Q: Which surface of the large ribosomal subunit protein eL22 does this 63-residue minibinder cover?

Target: MAPVKKLVAKGGKKKKQVLKFTLDCTHPVEDGIMDAANFEQFLQERIKVNGKAGNLGGGVVTIERSKSKITVTSEEPFSKRYLKYLTKKYLKKNNLRDWLRVVANSKESYELRYFQINQDEEEEEDED

Starting binder: PSPEELLEFYKMVFFSLMAYIMWLEEQGESEEVRRLKEEAQRLLMEVRRKMRQLKRAIEAEAQ

Modelled complex:
Amino acid sequence: MAPVKKLVAKGGKKKKQVLKFTLDCTHPVEDGIMDAANFEQFLQERIKVNGKAGNLGGGVVTIERSKSKITVTSEEPFSKRYLKYLTKKYLKKNNLRDWLRVVANSKESYELRYFQINQDEEEEEDED
Amino acid sequence: PSPEELLEFYKMVFFSLMAYIMWLEEQGESEEVRRLKEEAQRLLMEVRRKMRQLKRAIEAEAQ
């Protein structure tokens, strides 16, 4: 028995790719500068799915938080750059934009880093 | 003062130091500027250490 939202899976052999992106907020959250739960709520309220915000597409997008890391999972195409945009808006709203930048750690992740004090921690050169 | 109030105080110190370091970055590369930046960075790390201690204490109390 398939619900209406599952109609697109009508006998296809290939599973739909699930997109997963991680926002690592460890530094500002551990320092007490930023509230991870507040940021998670902001994302829940602002992420638009099919032009509508506030309900995460009825389950198309899910947001999970583990300590200071937030994971956004989507069953439909979802832009990593859109997450960067929303993260920058959150930082501006909370007067943190002057102090923190959103850095891509990998193809599927971002990290919040302070200007001028933590930049060397991720630029280890792997010379072997 | 309460741990929460003390954390707010240290946050103000933290942001003041961050602003100072960014201002120093604009002042060139003299030996004097380098020394001031090193001192400010050292102090910033002490402030961050204290902030993390206070945050952990607040969280432990809430449990």

A: Its two helices cover two stretches of the target. One runs from V29 to I33 and includes acidic E30 and D31. The other is a largely hydrophobic patch of L96, W99, Y114, Q116 and I117. All structures and outcomes here come from computational prediction, not from an assay. Each variant mutates the binder and is compared with the parent, the best design so far.

Q: K11 lies against target I33, F14 against target I33 and Y114, and Q41 hydrogen-bonds to the backbone of target Q116. What is the net effect on binding of K11T, F14Y and Q41Y?

A: A large predicted loss, with no reliable placement of the binder. Shortening K11 or adding a hydroxyl to F14 may disturb the nonpolar contact around target I33, but no single mutation can be blamed.

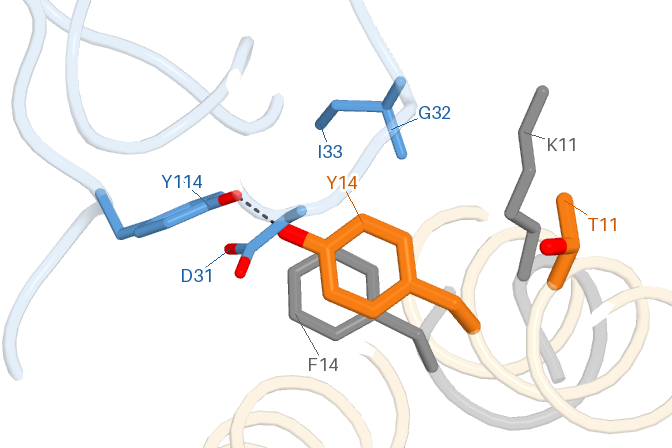
F14Y and K11T near target D31, G32, I33 and Y114, with old side chains gray, new ones orange and target residues blue. Here and below, any dashes link polar atoms that lie close in one sampled model; the description keeps to bonds found in a majority of the models.

Q: I'm thinking about R52W. That helix 2 arginine touches target E30 and forms a salt bridge with target D31. Worth it?

A: Probably not; binding is predicted to fall sharply. The complex becomes too uncertain to assign contacts. A bulky, uncharged tryptophan cannot replace the salt bridge and probably suits this acidic patch poorly.

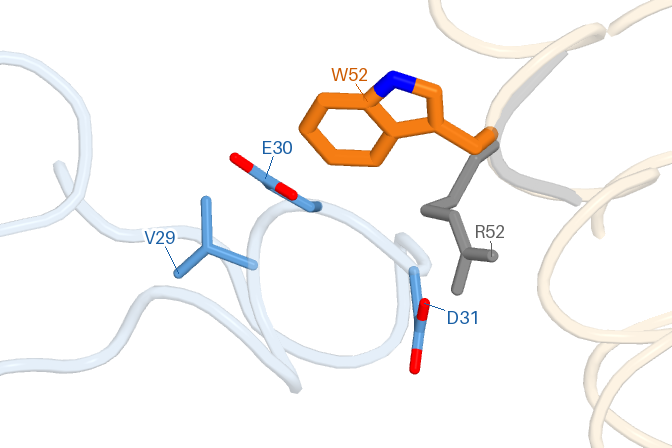
R52W beside target V29, E30 and D31, overlaid on the parent's pose.

Q: In helix 1, L7 grazes target D31, F15 rests on target I33, L96 and W99, and M22 also meets that tryptophan. Is a variant with L7Y, F15R and M22L worth synthesizing for tighter binding?

A: No, it is expected to bind far worse, and no dependable arrangement emerges. F15R is a natural suspect, since it puts a charge among hydrophobic side chains, but it is not tested alone.

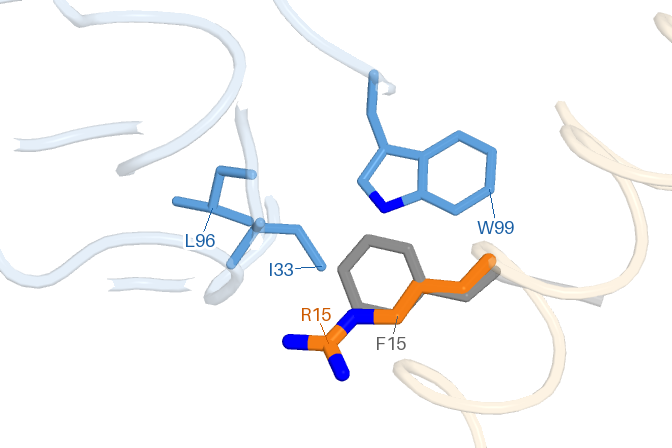
F15R with target I33, L96 and W99, overlaid on the parent's pose.

Q: Characterise the binding outcome of E29S, at a binder loop position with no lasting target contact.

A: Essentially unchanged binding is predicted. Serine also stays clear of the target, which probably explains the tolerance, although binder I21 now settles against target Q116.

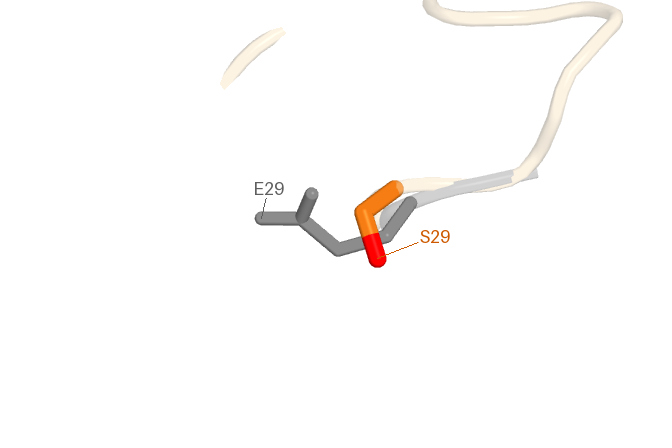
E29S, with no target residue close enough to draw.

Q: Consider I21S, where the helix 1 isoleucine only brushes target Q116. Does it raise, lower or preserve binding?

A: It preserves predicted binding. Serine hydrogen-bonds to target Q116, which binder M18 and M22 now touch while E25 lets go. Binder F14 trades target I33 for I117, and M18 loses that I117 contact. The gains and losses may cancel. The parent is still the starting design.

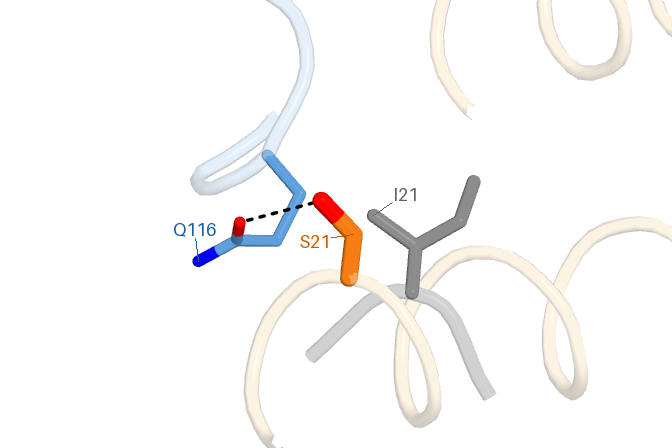
I21S beside target Q116.

Q: K11 and F14 share target I33, F14 also meets target Y114, and E25 touches target Q116. What is the net effect of K11R, F14W and E25Q?

A: A large loss in modelled binding, with no trustworthy docking. Tryptophan may be too big for the space that F14 fills, though the other mutations could contribute.

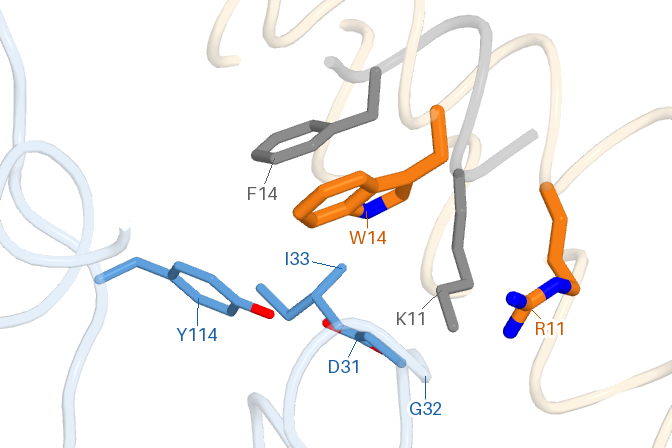
F14W and K11R near target D31, G32, I33 and Y114.

Q: How about K11L, R48I and M51H? K11 touches target I33, R48 and M51 touch target D31, and R48 also forms a salt bridge there and reaches target Y114. Worth it?

A: Probably not; a steep drop in binding is predicted, and the binder's position is unresolved. Losing the positive charge beside target D31 is a plausible cause, as with R52W, but the mutations cannot be separated.

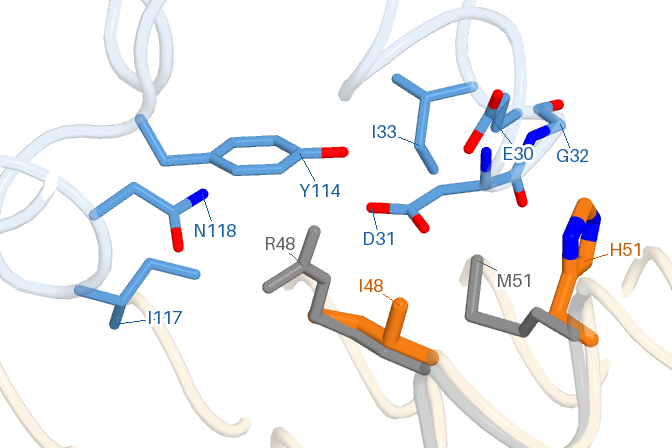
R48I and M51H facing target E30, D31, G32, I33 and Y114, overlaid on the parent's pose.

Q: Late in helix 2, K55 hydrogen-bonds to the backbone of target V29 and lies against target G32. Is K55N worth synthesizing?

A: Yes, likely worth it, as binding is predicted to improve. Asparagine keeps those contacts and adds a hydrogen bond to the backbone of target E30, while binder F14 loses touch with target I33. A short amide probably matches this exposed backbone better than a long, flexible lysine. This variant becomes the parent.

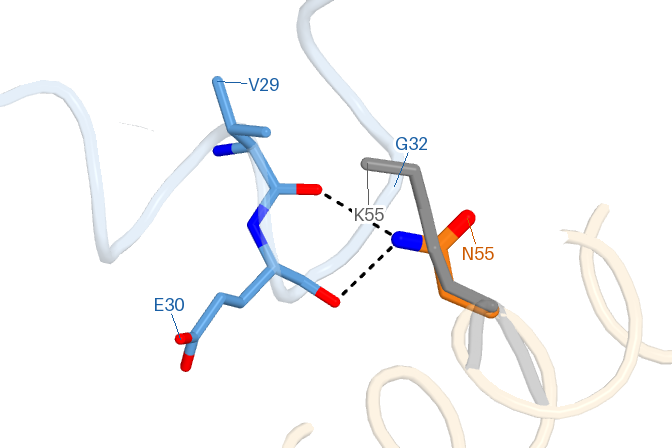
K55N beside target V29, E30 and G32.

Q: Characterise the outcome of S16G in helix 1 with E46H and Q53I in helix 2. None of the original residues holds a target contact.

A: Binding is computed to stay about level. The replacements make no lasting contacts either, so these positions probably lie outside the interface.

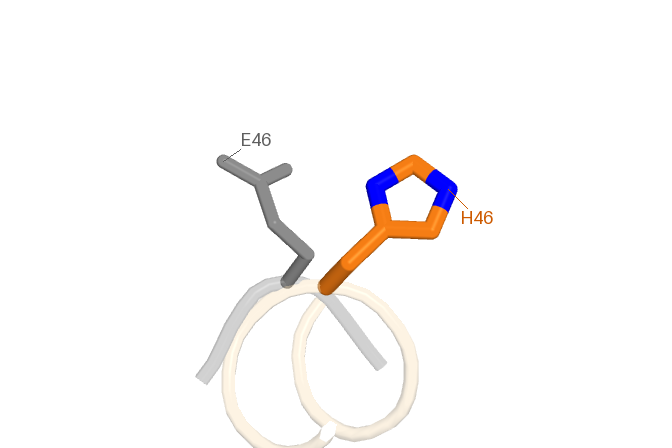
E46H, with no target residue within drawing range.

Q: Consider I21L, where isoleucine now skims target Q116 and I117. Does it raise, lower or preserve binding?

A: It preserves it, according to the prediction. Leucine skims the same residues, so rearranging the side chain's branch seems to matter little here. The K55N design remains the parent.

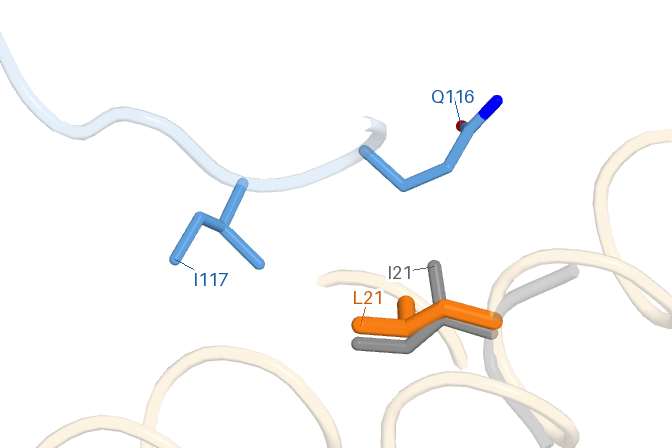
I21L near target Q116 and I117.

Q: What is the net effect of L7F, I21L and Q41Y together? L7 grazes target D31, I21 skims target Q116 and I117, and Q41 touches target I117 and hydrogen-bonds to the backbone of target Q116.

A: A predicted net gain, making this the new parent. F7 lies against target D31 and G32, and L21 against target Q116. Y41 keeps the target I117 contact and hydrogen-bonds to target E121 and the backbone of target N118. Binder F14 and M45 gain target I117 and M22 gains target Q116, while R48 leaves target Y114.

The aromatic rings plausibly extend the interface at both ends. Since I21L alone is neutral, L7F or Q41Y probably matters more, but neither is isolated. Q41Y also appears in the poorly faring variant with K11T and F14Y, so its company matters.

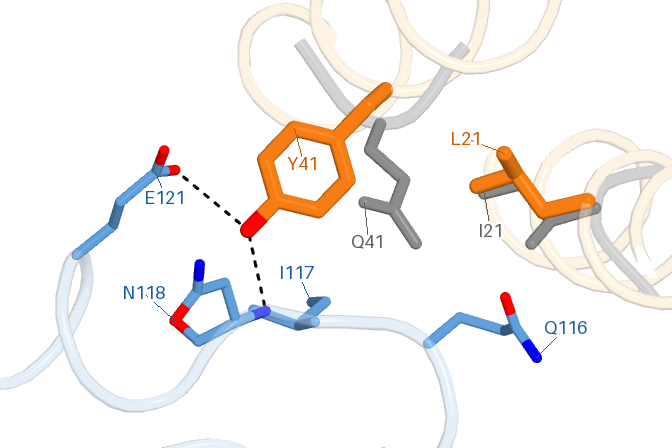
Q41Y and I21L with target Q116, I117, N118 and E121.

Q: I'm thinking about V33I, at a helix 2 position that makes no consistent target contact. Worth it?

A: Not for binding; no change is expected. Isoleucine stays off the target too. A salt bridge appears between binder R52 and target E125, without a discernible benefit.

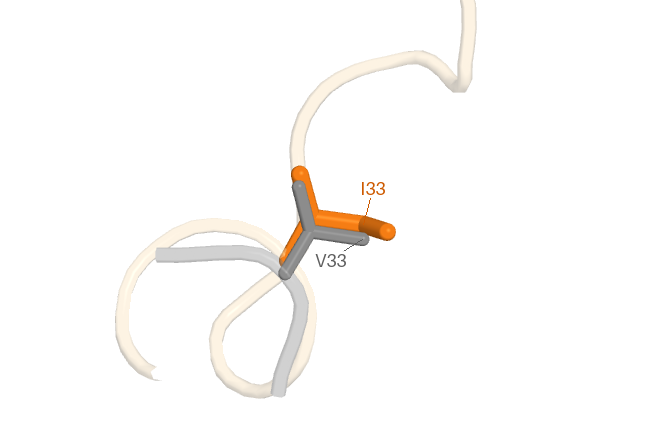
V33I, with no target residue near enough to show.

Q: S16 has no regular partner on the target. Is S16G alone worth synthesizing for tighter binding?

A: Probably not; predicted binding looks unchanged. Glycine makes no contact either. It generally destabilizes helices, but no such cost is apparent here, and the parent stays.

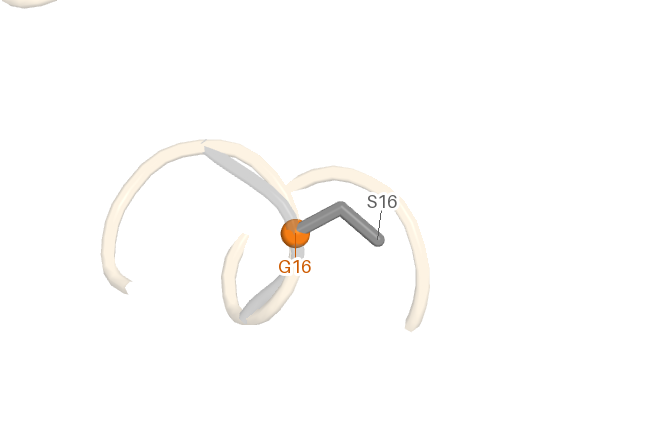
S16G, with no target residue in range.

Q: Characterise the outcome of E25L. In the parent, this helix 1 glutamate hydrogen-bonds to target Q116.

A: Impaired binding is predicted, and the binder shifts. L25 meets target I117 instead. Binder L21 also moves from target Q116 to I117, M22 loses target Q116, F14 loses target I117, and R48 regains target Y114. Leucine cannot hydrogen-bond through its side chain, so the polar link probably helps hold this end in register.

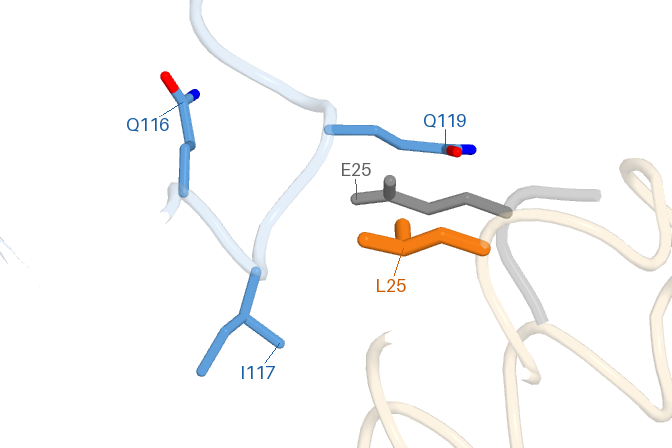
E25L near target Q116, I117 and Q119.

Q: Consider E4P in helix 1 with E38A and K50M in helix 2, all at positions without persistent target contacts. Do they raise, lower or preserve binding?

A: They lower predicted binding. The new residues stay off the target, yet binder Y41 and N55 lose their hydrogen bonds to the backbone of target N118 and E30, respectively. M22 leaves target Q116, and R48 picks up target Y114. Direct contacts do not explain this; a subtle change in the helices is possible.

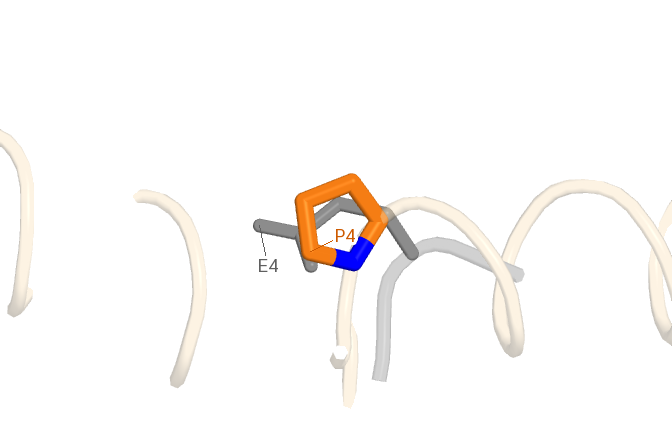
E4P, with no target residue close enough to include.

Q: Binder E29 sits in the loop without a stable target contact. What is the net effect of E29D?

A: No net effect is predicted. Aspartate keeps the charge and likewise stays off the target, consistent with the tolerance of serine here.

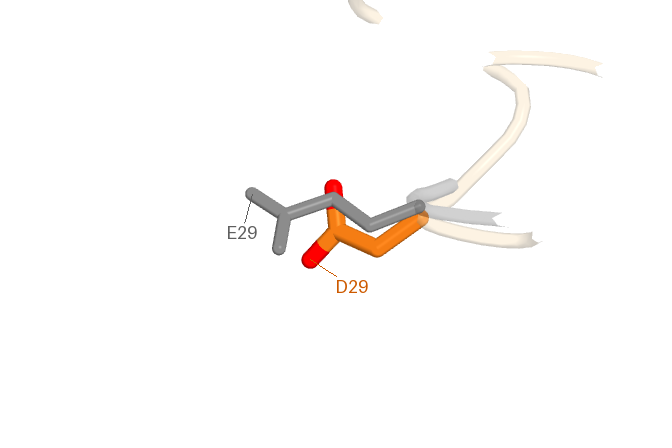
E29D, with no neighbouring target residue to draw.

Q: Which design is best overall?

A: The one carrying L7F, I21L, Q41Y and K55N. It is predicted to bind far better than the starting design, with a confidently modelled interface.

Final binder: PSPEELFEFYKMVFFSLMAYLMWLEEQGESEEVRRLKEEAYRLLMEVRRKMRQLNRAIEAEAQ

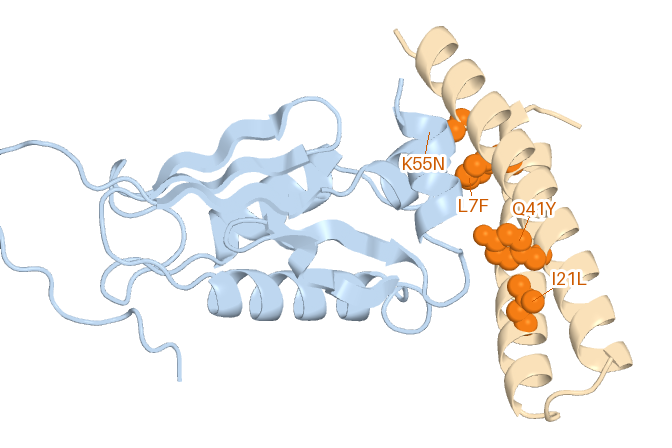
The final complex, with the target pale blue, the binder pale orange and side chains that differ from the start as orange spheres.

Q: What does this target want from a binder?

A: The predictions favor a hydrophobic face on helix 1, with binder F14, F15, M18, A19 and M22 covering target I33, W99, Y114 and I117. Binder L44 and M45 add contact with target I117 from helix 2, and K11 lies along target I33.

At the acidic patch, they favor arginines at binder positions 48 and 52. In the final model both form salt bridges with target D31, with R48 also reaching target E122 and R52 target E30.

Around the edges, they favor asparagine at binder position 55 for the target backbone and glutamate at 25 for target Q116. Aromatic F7 and Y41 are favored as part of a combination. Binder positions 16, 21, 29 and 33 tolerate the substitutions tried.

They argue against tryptophan at binder position 52 and leucine at 25. With less certainty, because the mutations come in groups, they disfavor a charge at 15, a larger ring at 14 and removing the charge at 48. Even mutations away from the interface can, in combination, cost predicted binding.